Side chains at the interface of a nanobody and a DUF4402 protein

The starting design was a 117-residue nanobody, modelled against a patch of strands, loops and a short helix on a DUF4402 domain-containing protein from Cytophagales.

Target sequence: MRRVLLILLIGCFWSTVSLAQKNGRIATLNVKATATVTDNLQMLTIRNVDLVNPPVQNDAIVVSPITSEHAGMFKIVGNPGSRIRITYLQSEVLREIYEGHGEVEAKYVLSAGFEDLQFQSVLLDVGEGIFRIGPDGFLYVWLGANLDLSKSSPGLYLSEFILELEYI

Starting nanobody: QLQLVESGGGLVQAGGSLRLSCTASGSTYDMGWFRQGPGKEREFVALINGLDGKTYYADSVKGRFTISRDNAKNTLYLQMNSLKSEDTAVYYCAALVVDSDGFYAVWGKGTRVTVSS

Modelled complex:
Amino acid sequence: MRRVLLILLIGCFWSTVSLAQKNGRIATLNVKATATVTDNLQMLTIRNVDLVNPPVQNDAIVVSPITSEHAGMFKIVGNPGSRIRITYLQSEVLREIYEGHGEVEAKYVLSAGFEDLQFQSVLLDVGEGIFRIGPDGFLYVWLGANLDLSKSSPGLYLSEFILELEYI
Amino acid sequence: QLQLVESGGGLVQAGGSLRLSCTASGSTYDMGWFRQGPGKEREFVALINGLDGKTYYADSVKGRFTISRDNAKNTLYLQMNSLKSEDTAVYYCAALVVDSDGFYAVWGKGTRVTVSS
Repeated sequence: MRRVLLILLIGCFWSTVSLAQKNGRIATLNVKATATVTDNLQMLTIRNVDLVNPPVQNDAIVVSPITSEHAGMFKIVGNPGSRIRITYLQSEVLREIYEGHGEVEAKYVLSAGFEDLQFQSVLLDVGEGIFRIGPDGFLYVWLGANLDLSKSSPGLYLSEFILELEYI
Repeated sequence: QLQLVESGGGLVQAGGSLRLSCTASGSTYDMGWFRQGPGKEREFVALINGLDGKTYYADSVKGRFTISRDNAKNTLYLQMNSLKSEDTAVYYCAALVVDSDGFYAVWGKGTRVTVSS
């Protein structure tokens, strides 16, 4: 089976980006989530993760998938009651894309639940999780991140966060 | 590693009040309370955000329960007022930990609350 169906969410450069950081670092960071989908399985982006507006503390940005309003949110549509495997790359080192030498270490995390109740969602294991599509045909997924900015420089950092979804 | 210790549970008459405490042995991010009543699944009660301190409540406890946090003491509280028999449950403290390994949840052992008529 090919896992090549890539749905790119256009607009990362059109997102509102804030350069106002209290720690004196100026960095623009965009992360877009996409899904590789298979037979009768869809992912709808409700909201992309916001890594611009959360405050920087201790050279880090933390967005909880469970509590943060800045968490990305996706809706998976599939066969009710069917089990799916969600696979994702948990860790990534982002380099400034023009002429900077800075790096940002990103750790991504997902949580999921049957209902649009973020605060009751369950964390996925590192890199993968197995979940059942709800009786209404939906599964809700939230995207959080922990960004280490200690080695960053001013500039633009881009990531294409990819989920692989498959029935099992 | 990180430990959460609940206290303050007990027997109380309907209409009464209790305050639960949960002390963490180390740094936490989000913290919250869950409960499991007899013959029921564990359910959400209240949560406080680790960054901005915003609070969230289940509809069944909204207006009666108040979650709060003392960062200096690393302690989470649940003030429970106007208690009803359906509030009878084991109450669990939970915390989200964020470190170099990523995100994970930690649970306490629970404290029993019994509301008598």

Residues are numbered sequentially along each chain, not by an antibody scheme. The binder's Phe103 lay against target residues Val62, Pro65, Val109, Ala145 and Asn146. Its Asp30 hydrogen-bonded to Ser64 and Thr67 in a target loop, and its Asn49 also bonded to Thr67. The binder's Phe44, Leu47 and Tyr56 gathered around Phe119 on the target's helix.

All structures and outcomes here were computed, and none was measured in an experiment.

With Tyr29Phe, Tyr56Val and Ala105Leu, binding was expected to decrease relative to the starting design. Tyr29 had rested on the target's Val62 and Ser64, Tyr56 had met its Phe119, and Ala105 had grazed its Leu123. The variant could not be placed reliably. Losing the ring beside Phe119 may have hurt, but the three substitutions were not separated.

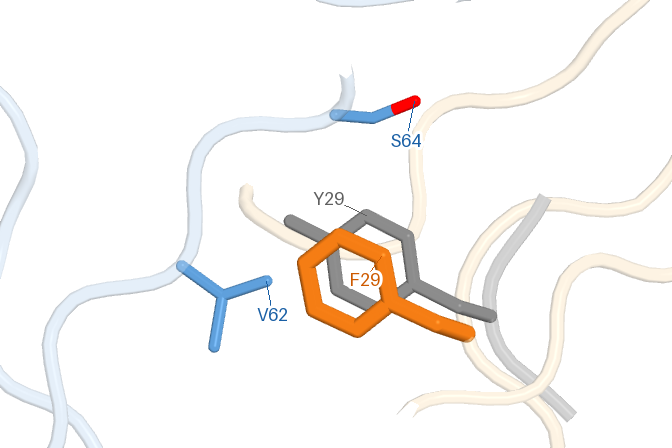
Tyr29Phe beside target Val62 and Ser64, with the old side chain in gray, the new one in orange and target residues in blue. In every panel, a dashed line is a polar contact in that particular model; a bond that most other predictions lack is treated as absent in the text.

The predicted grip of the variant with Leu47Asn and Leu96Glu loosened. Leu47 had leaned on the target's Thr67 and Phe119, while Leu96 had brushed its Ser64 and Leu123. No dependable arrangement emerged, perhaps because polar groups are costly to bury where leucines sat.

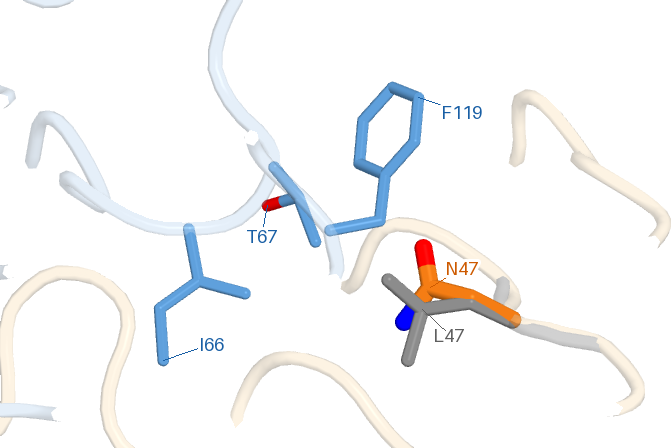
Leu47Asn, overlaid on the earlier design's pose, with target Ile66, Thr67 and Phe119.

Asp99Thr was expected to strengthen the complex, and it was carried forward. Aspartate had only skimmed the target's Asn146, whereas threonine made a backbone hydrogen bond to it. Threonine's branched side chain favors an extended backbone, which may have helped align the binder's loop with this target strand.

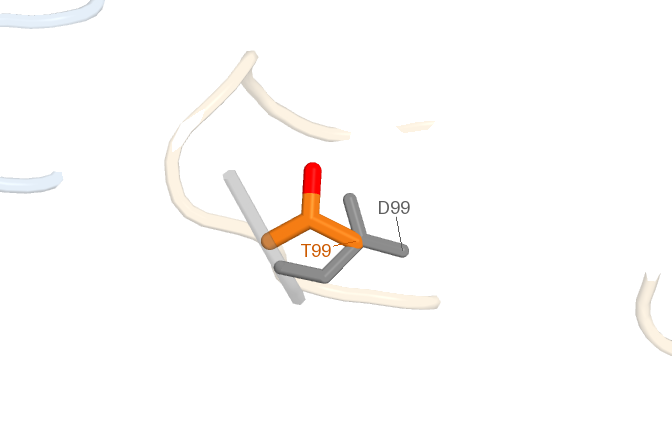
Asp99Thr, with no target residue close enough to be drawn.

In the Asn49Tyr variant, predicted recognition of the target was far poorer than in the best design so far. Asparagine had both touched and hydrogen-bonded to the target's Thr67, and with tyrosine the binder had no convincing placement. The much larger ring probably could not fit against that loop.

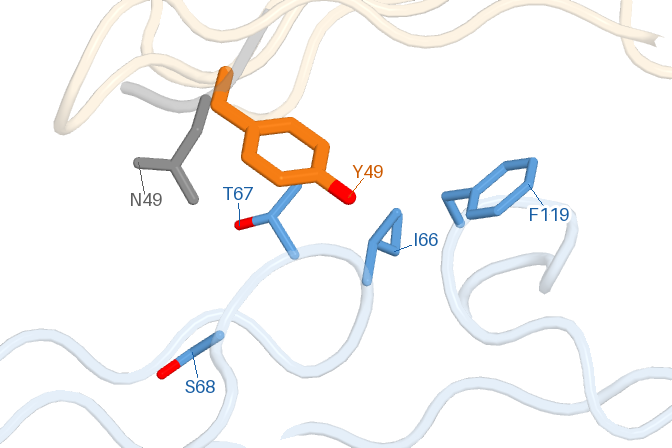
Asn49Tyr with target Ile66, Thr67, Ser68 and Phe119.

Following Tyr104Pro, the nanobody was predicted to bind far more weakly. Tyr104 had made only glancing contact with the target's Leu123, too little to explain why the complex became so uncertain. Proline restricts the backbone and removes its amide hydrogen, so it may have distorted the binder loop carrying Phe103.

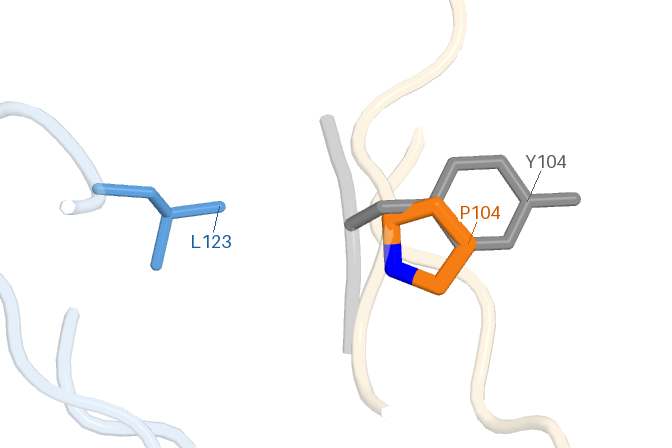
Tyr104Pro beside target Leu123.

Once Leu47Ile and Leu96Phe were introduced, binding was expected to decrease. Isoleucine kept contact with the target's Thr67 but lost its Phe119. Phenylalanine at 96 added the target's Ser64 and Pro65 to an existing contact with Leu123, while the binder's Thr99 lost its backbone bond. The added contacts apparently did not repay those losses.

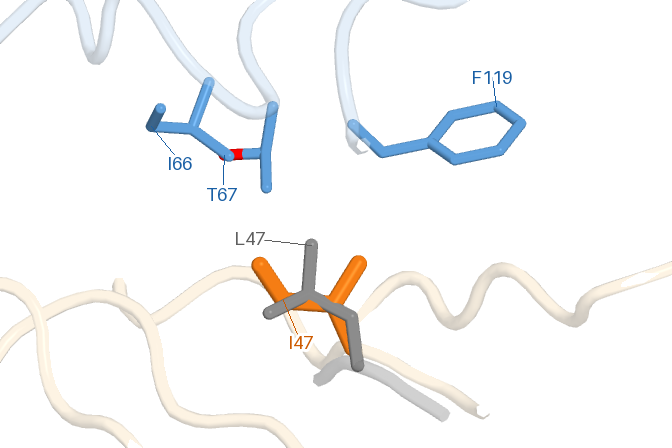
Leu47Ile with target Ile66, Thr67 and Phe119.

With Tyr29Phe, Tyr56Phe and Asp101Ser, the modelled grip tightened, and this became the best design so far. Position 29, which by then touched only the target's Val62, regained Ser64. The ring at 56 stayed on the target's Thr67 and Phe119, and position 101 kept its backbone bond to target Gln90. Shedding two hydroxyls from the rings and a charge from the loop may have eased burial, but such similar contacts offered little explanation.

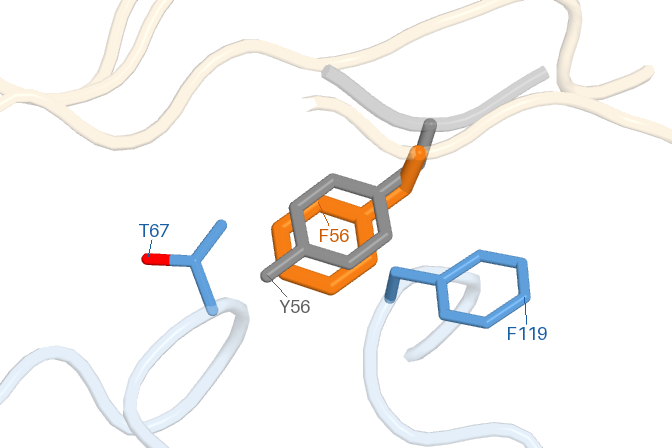
Tyr56Phe with target Thr67 and Phe119.

Phe29Tyr was expected to leave the strength of the complex about unchanged, and phenylalanine was retained. Either ring lay on the target's Val62 and Ser64. This reversal suggested that the hydroxyl mattered little, and that the preceding gain owed more to position 56, position 101 or both.

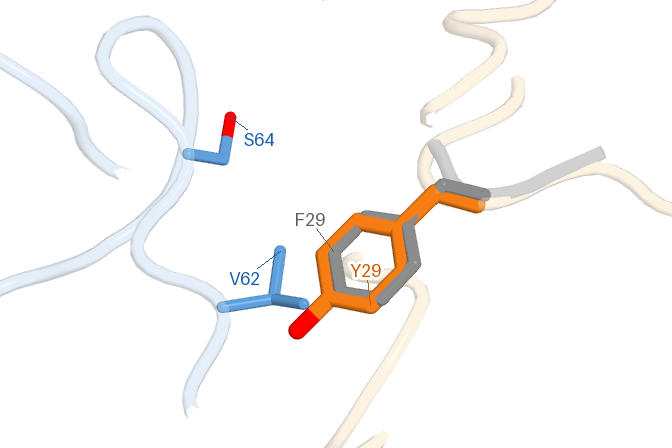
Phe29Tyr with target Val62 and Ser64.

In the variant combining Phe29Asp and Leu47Tyr, computed recognition was much poorer. Phe29 had covered the target's Val62 and Ser64, and Leu47 had touched its Phe119, but the replacements could not be located with confidence. A charge beside valine, crowding near Phe119, or both could have been responsible.

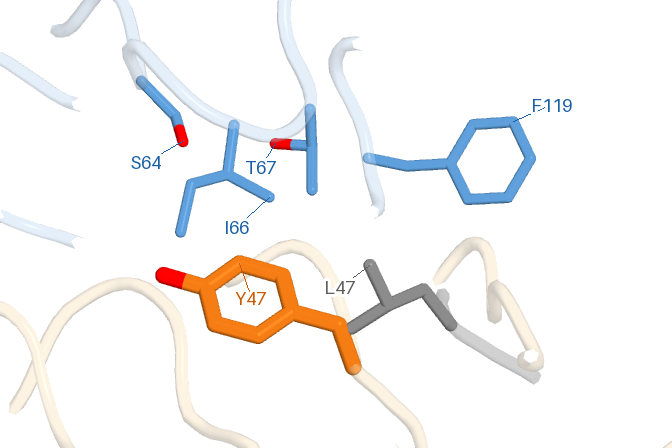
Leu47Tyr with target Ser64, Ile66, Thr67 and Phe119.

Following Phe103Trp, the nanobody was predicted to bind about as strongly as before, so Phe103 stayed. Tryptophan kept the contacts with target Val62, Val109, Ala145 and Asn146, added Ser64, Pro65 and Lys107, and hydrogen-bonded to the Lys107 backbone. Meanwhile, the binder's Val98 left the target's Val62, and its Thr99 and Ser101 lost their backbone bonds. The larger ring seemed to gain at its neighbors' expense.

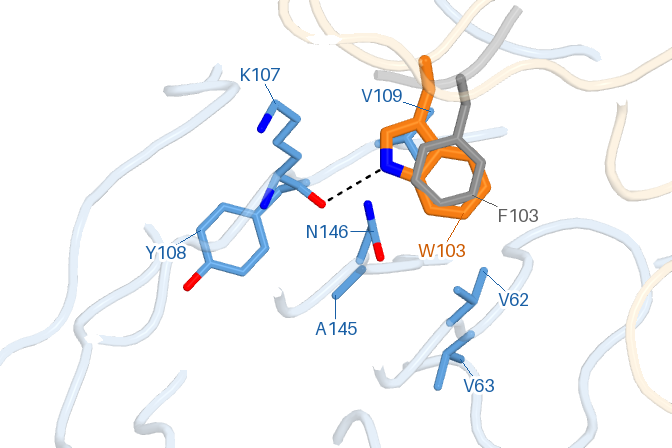
Phe103Trp among target residues including Val62, Lys107, Val109, Ala145 and Asn146.

With Phe103His, binding was expected to fall sharply below that of the best design so far. Phenylalanine had covered a largely nonpolar target patch including Val62, Val109 and Ala145, whereas histidine gave no trustworthy pose. Since tryptophan was tolerated, the site appeared to need a large hydrophobic ring, and histidine is smaller and more polar.

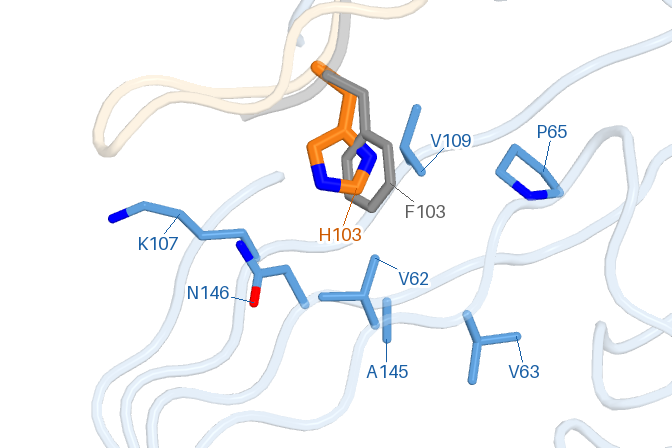
Phe103His among target residues including Val62, Pro65, Val109, Ala145 and Asn146.

The predicted grip of the variant with Thr55Lys and Gly102Asp tightened, and both substitutions were kept. Position 55 had no consistent target contact before or after. Gly102 had grazed the target's Gln90, while aspartate lightly touched its Lys107 and Asn146, possibly benefiting from the lysine's opposite charge.

The wider interface shifted too. The binder's Asp30 gained contact with target Ile66, and its Phe34 with target Ser121 and Val122. Its Asn49 lost the hydrogen bond to Thr67, and its Leu51 left target Pro55 and Gln57. This suggested a reseating of the nanobody, which could not be credited to either substitution alone.

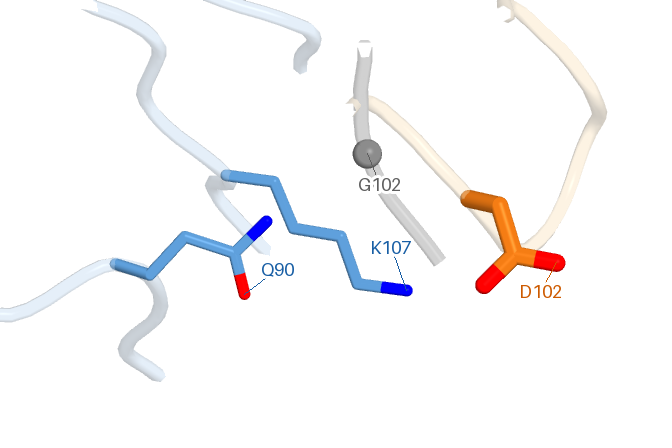
Gly102Asp with target Gln90 and Lys107.

Phe103Asp was expected to weaken the complex greatly. In the best design so far, the ring spanned two target strands, from Lys107 to Val109 and from Gly144 to Asn146, and the residue made a backbone bond to target Gln90. Aspartate left the binder without a reliable position, consistent with a small, charged group being a poor replacement for a hydrophobic anchor.

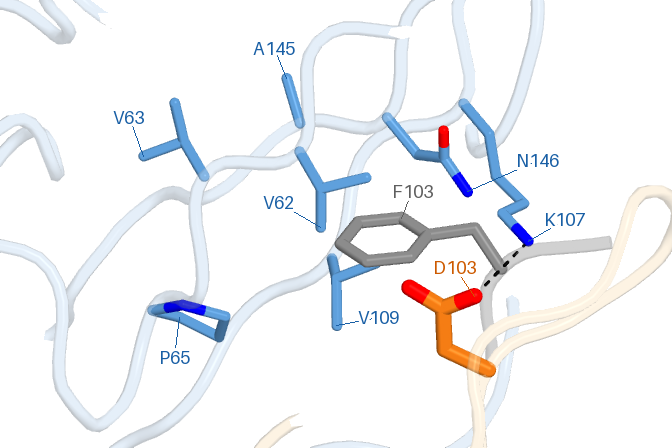
Phe103Asp among target residues including Val62, Lys107, Val109, Ala145 and Asn146.

In the variant with Asp102Met, Phe103Asp and Tyr104Leu, predicted recognition was far poorer. Asp102 had only skimmed the target, as had Tyr104 at target Gln90, Val109 and Val126. No clear binding arrangement remained. Phe103Asp had been very damaging alone, and hydrophobic residues on either side did not rescue it.

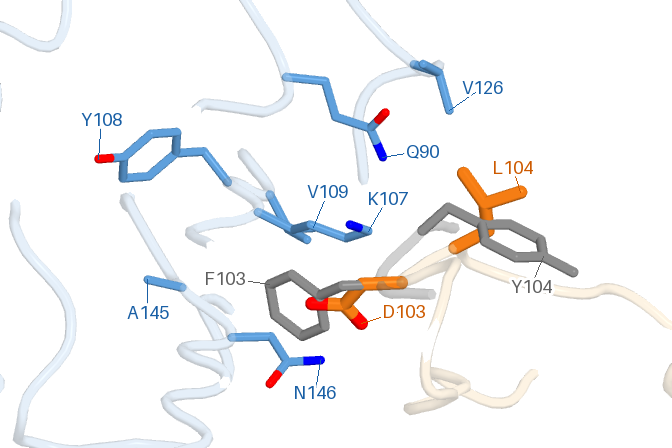
Phe103Asp and Tyr104Leu with target residues including Gln90, Lys107, Val109, Val126 and Asn146.

Following Ser101Gly, the nanobody was predicted to bind much more weakly. Serine's backbone bond, by then made to the target's Lys107, dwindled to a faint touch. The recently gained contacts of the binder's Asp30 and Phe34 vanished, while older ones returned, including its Asn49 bond to target Thr67. Glycine's flexibility may have let the loop relax and the binder slip toward its earlier seating.

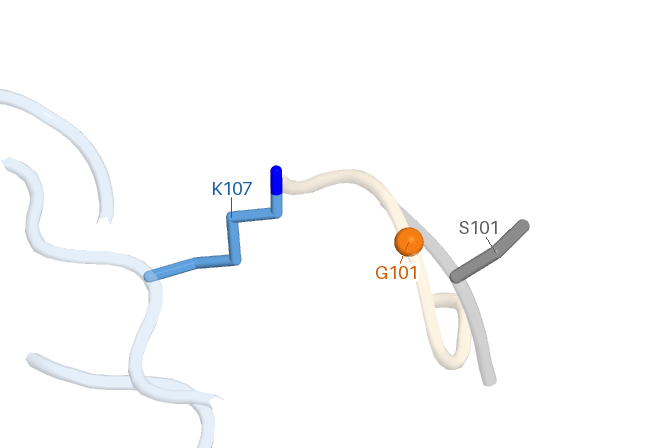
Ser101Gly beside target Lys107.

With Ser101Lys, binding was expected to stay level with the best design so far, which kept its serine. Lysine preserved the backbone bond to the target's Lys107 despite its length and like charge. Backbone shape therefore seemed more important here than the particular side chain.

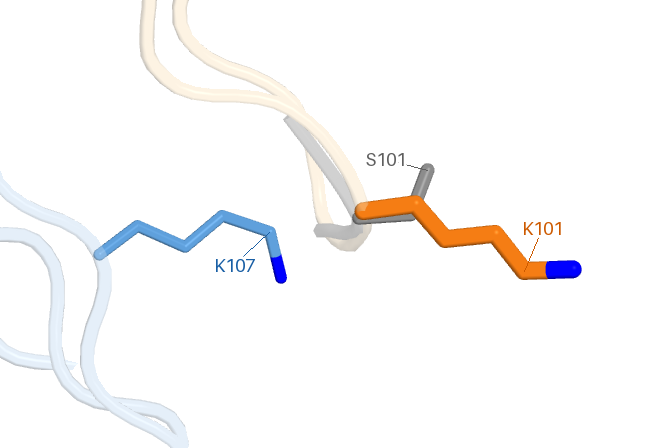
Ser101Lys beside target Lys107.

The modelled grip of the Asp30Glu variant loosened. Glutamate kept the hydrogen bonds to target Ser64 and Thr67 and still lay against Ile66 and Thr67. However, the binder's Leu47 lost target Phe119, even as its Asn49 regained the bond to Thr67. One extra methylene may have preserved the local bonds only by displacing the surrounding surface.

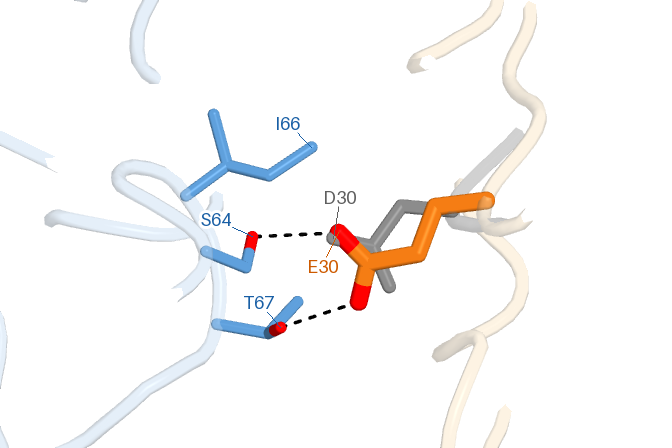
Asp30Glu with target Ser64, Ile66 and Thr67.

Together, Asp30His, Leu96Lys and Asp102Trp were expected to weaken the complex severely. Asp30 had bonded to target Ser64 and Thr67, Leu96 had rested on target Ser64 and Val109, and Asp102 had sat near target Lys107. The new complex was too uncertain to read. Lost hydrogen bonds, a buried charge and excess bulk were all plausible causes.

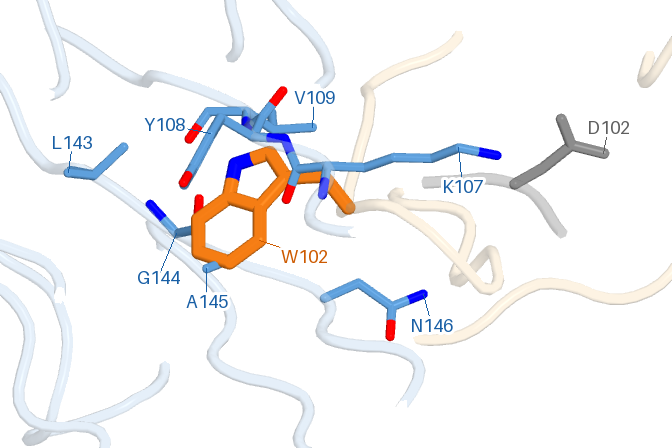
Asp102Trp, overlaid on the earlier design's pose, with target residues including Lys107, Tyr108, Val109 and Asn146.

The best design overall carried Tyr29Phe, Thr55Lys, Tyr56Phe, Asp99Thr, Asp101Ser and Gly102Asp. It was predicted to bind far better than the start, with a confidently modelled interface that also included a salt bridge from its Glu41 to the target's Arg132.

Final nanobody: QLQLVESGGGLVQAGGSLRLSCTASGSTFDMGWFRQGPGKEREFVALINGLDGKKFYADSVKGRFTISRDNAKNTLYLQMNSLKSEDTAVYYCAALVVTSSDFYAVWGKGTRVTVSS

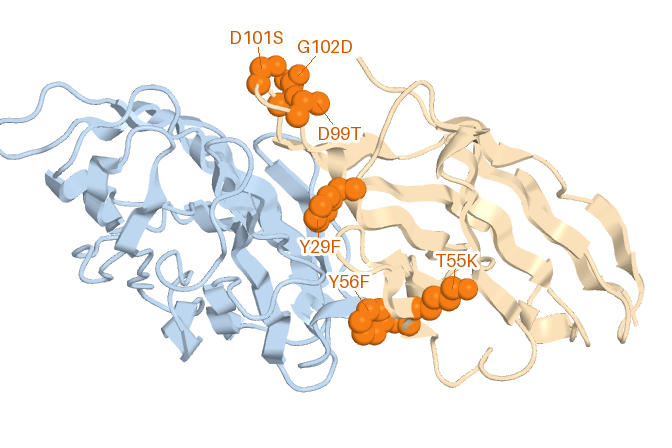
The whole final complex, with the target in pale blue, the binder in pale orange and side chains that differ from the start as orange spheres.

The predictions favored a large hydrophobic ring at binder position 103, lying across the target strands around Val109 and Ala145. At the target's Ser64 to Thr67 loop, they favored short polar side chains, with aspartate at binder position 30 and asparagine at 49. Target Phe119 was best served by the binder's nonpolar cluster of Phe44, Leu47 and Phe56. Backbone bonds from Thr99 and from serine or lysine at 101 supported the binder's loop. A ring at 29, leucine at 96 and the pairing of Lys55 with Asp102 were also favored, though only on the evidence of combined substitutions.

The predictions argued against small or polar replacements at 103, glycine at 101, proline at 104, a bulky ring at 49 and a longer acid at 30. Larger side chains that added contacts brought no predicted benefit when they came with the loss of the binder loop's backbone hydrogen bonds.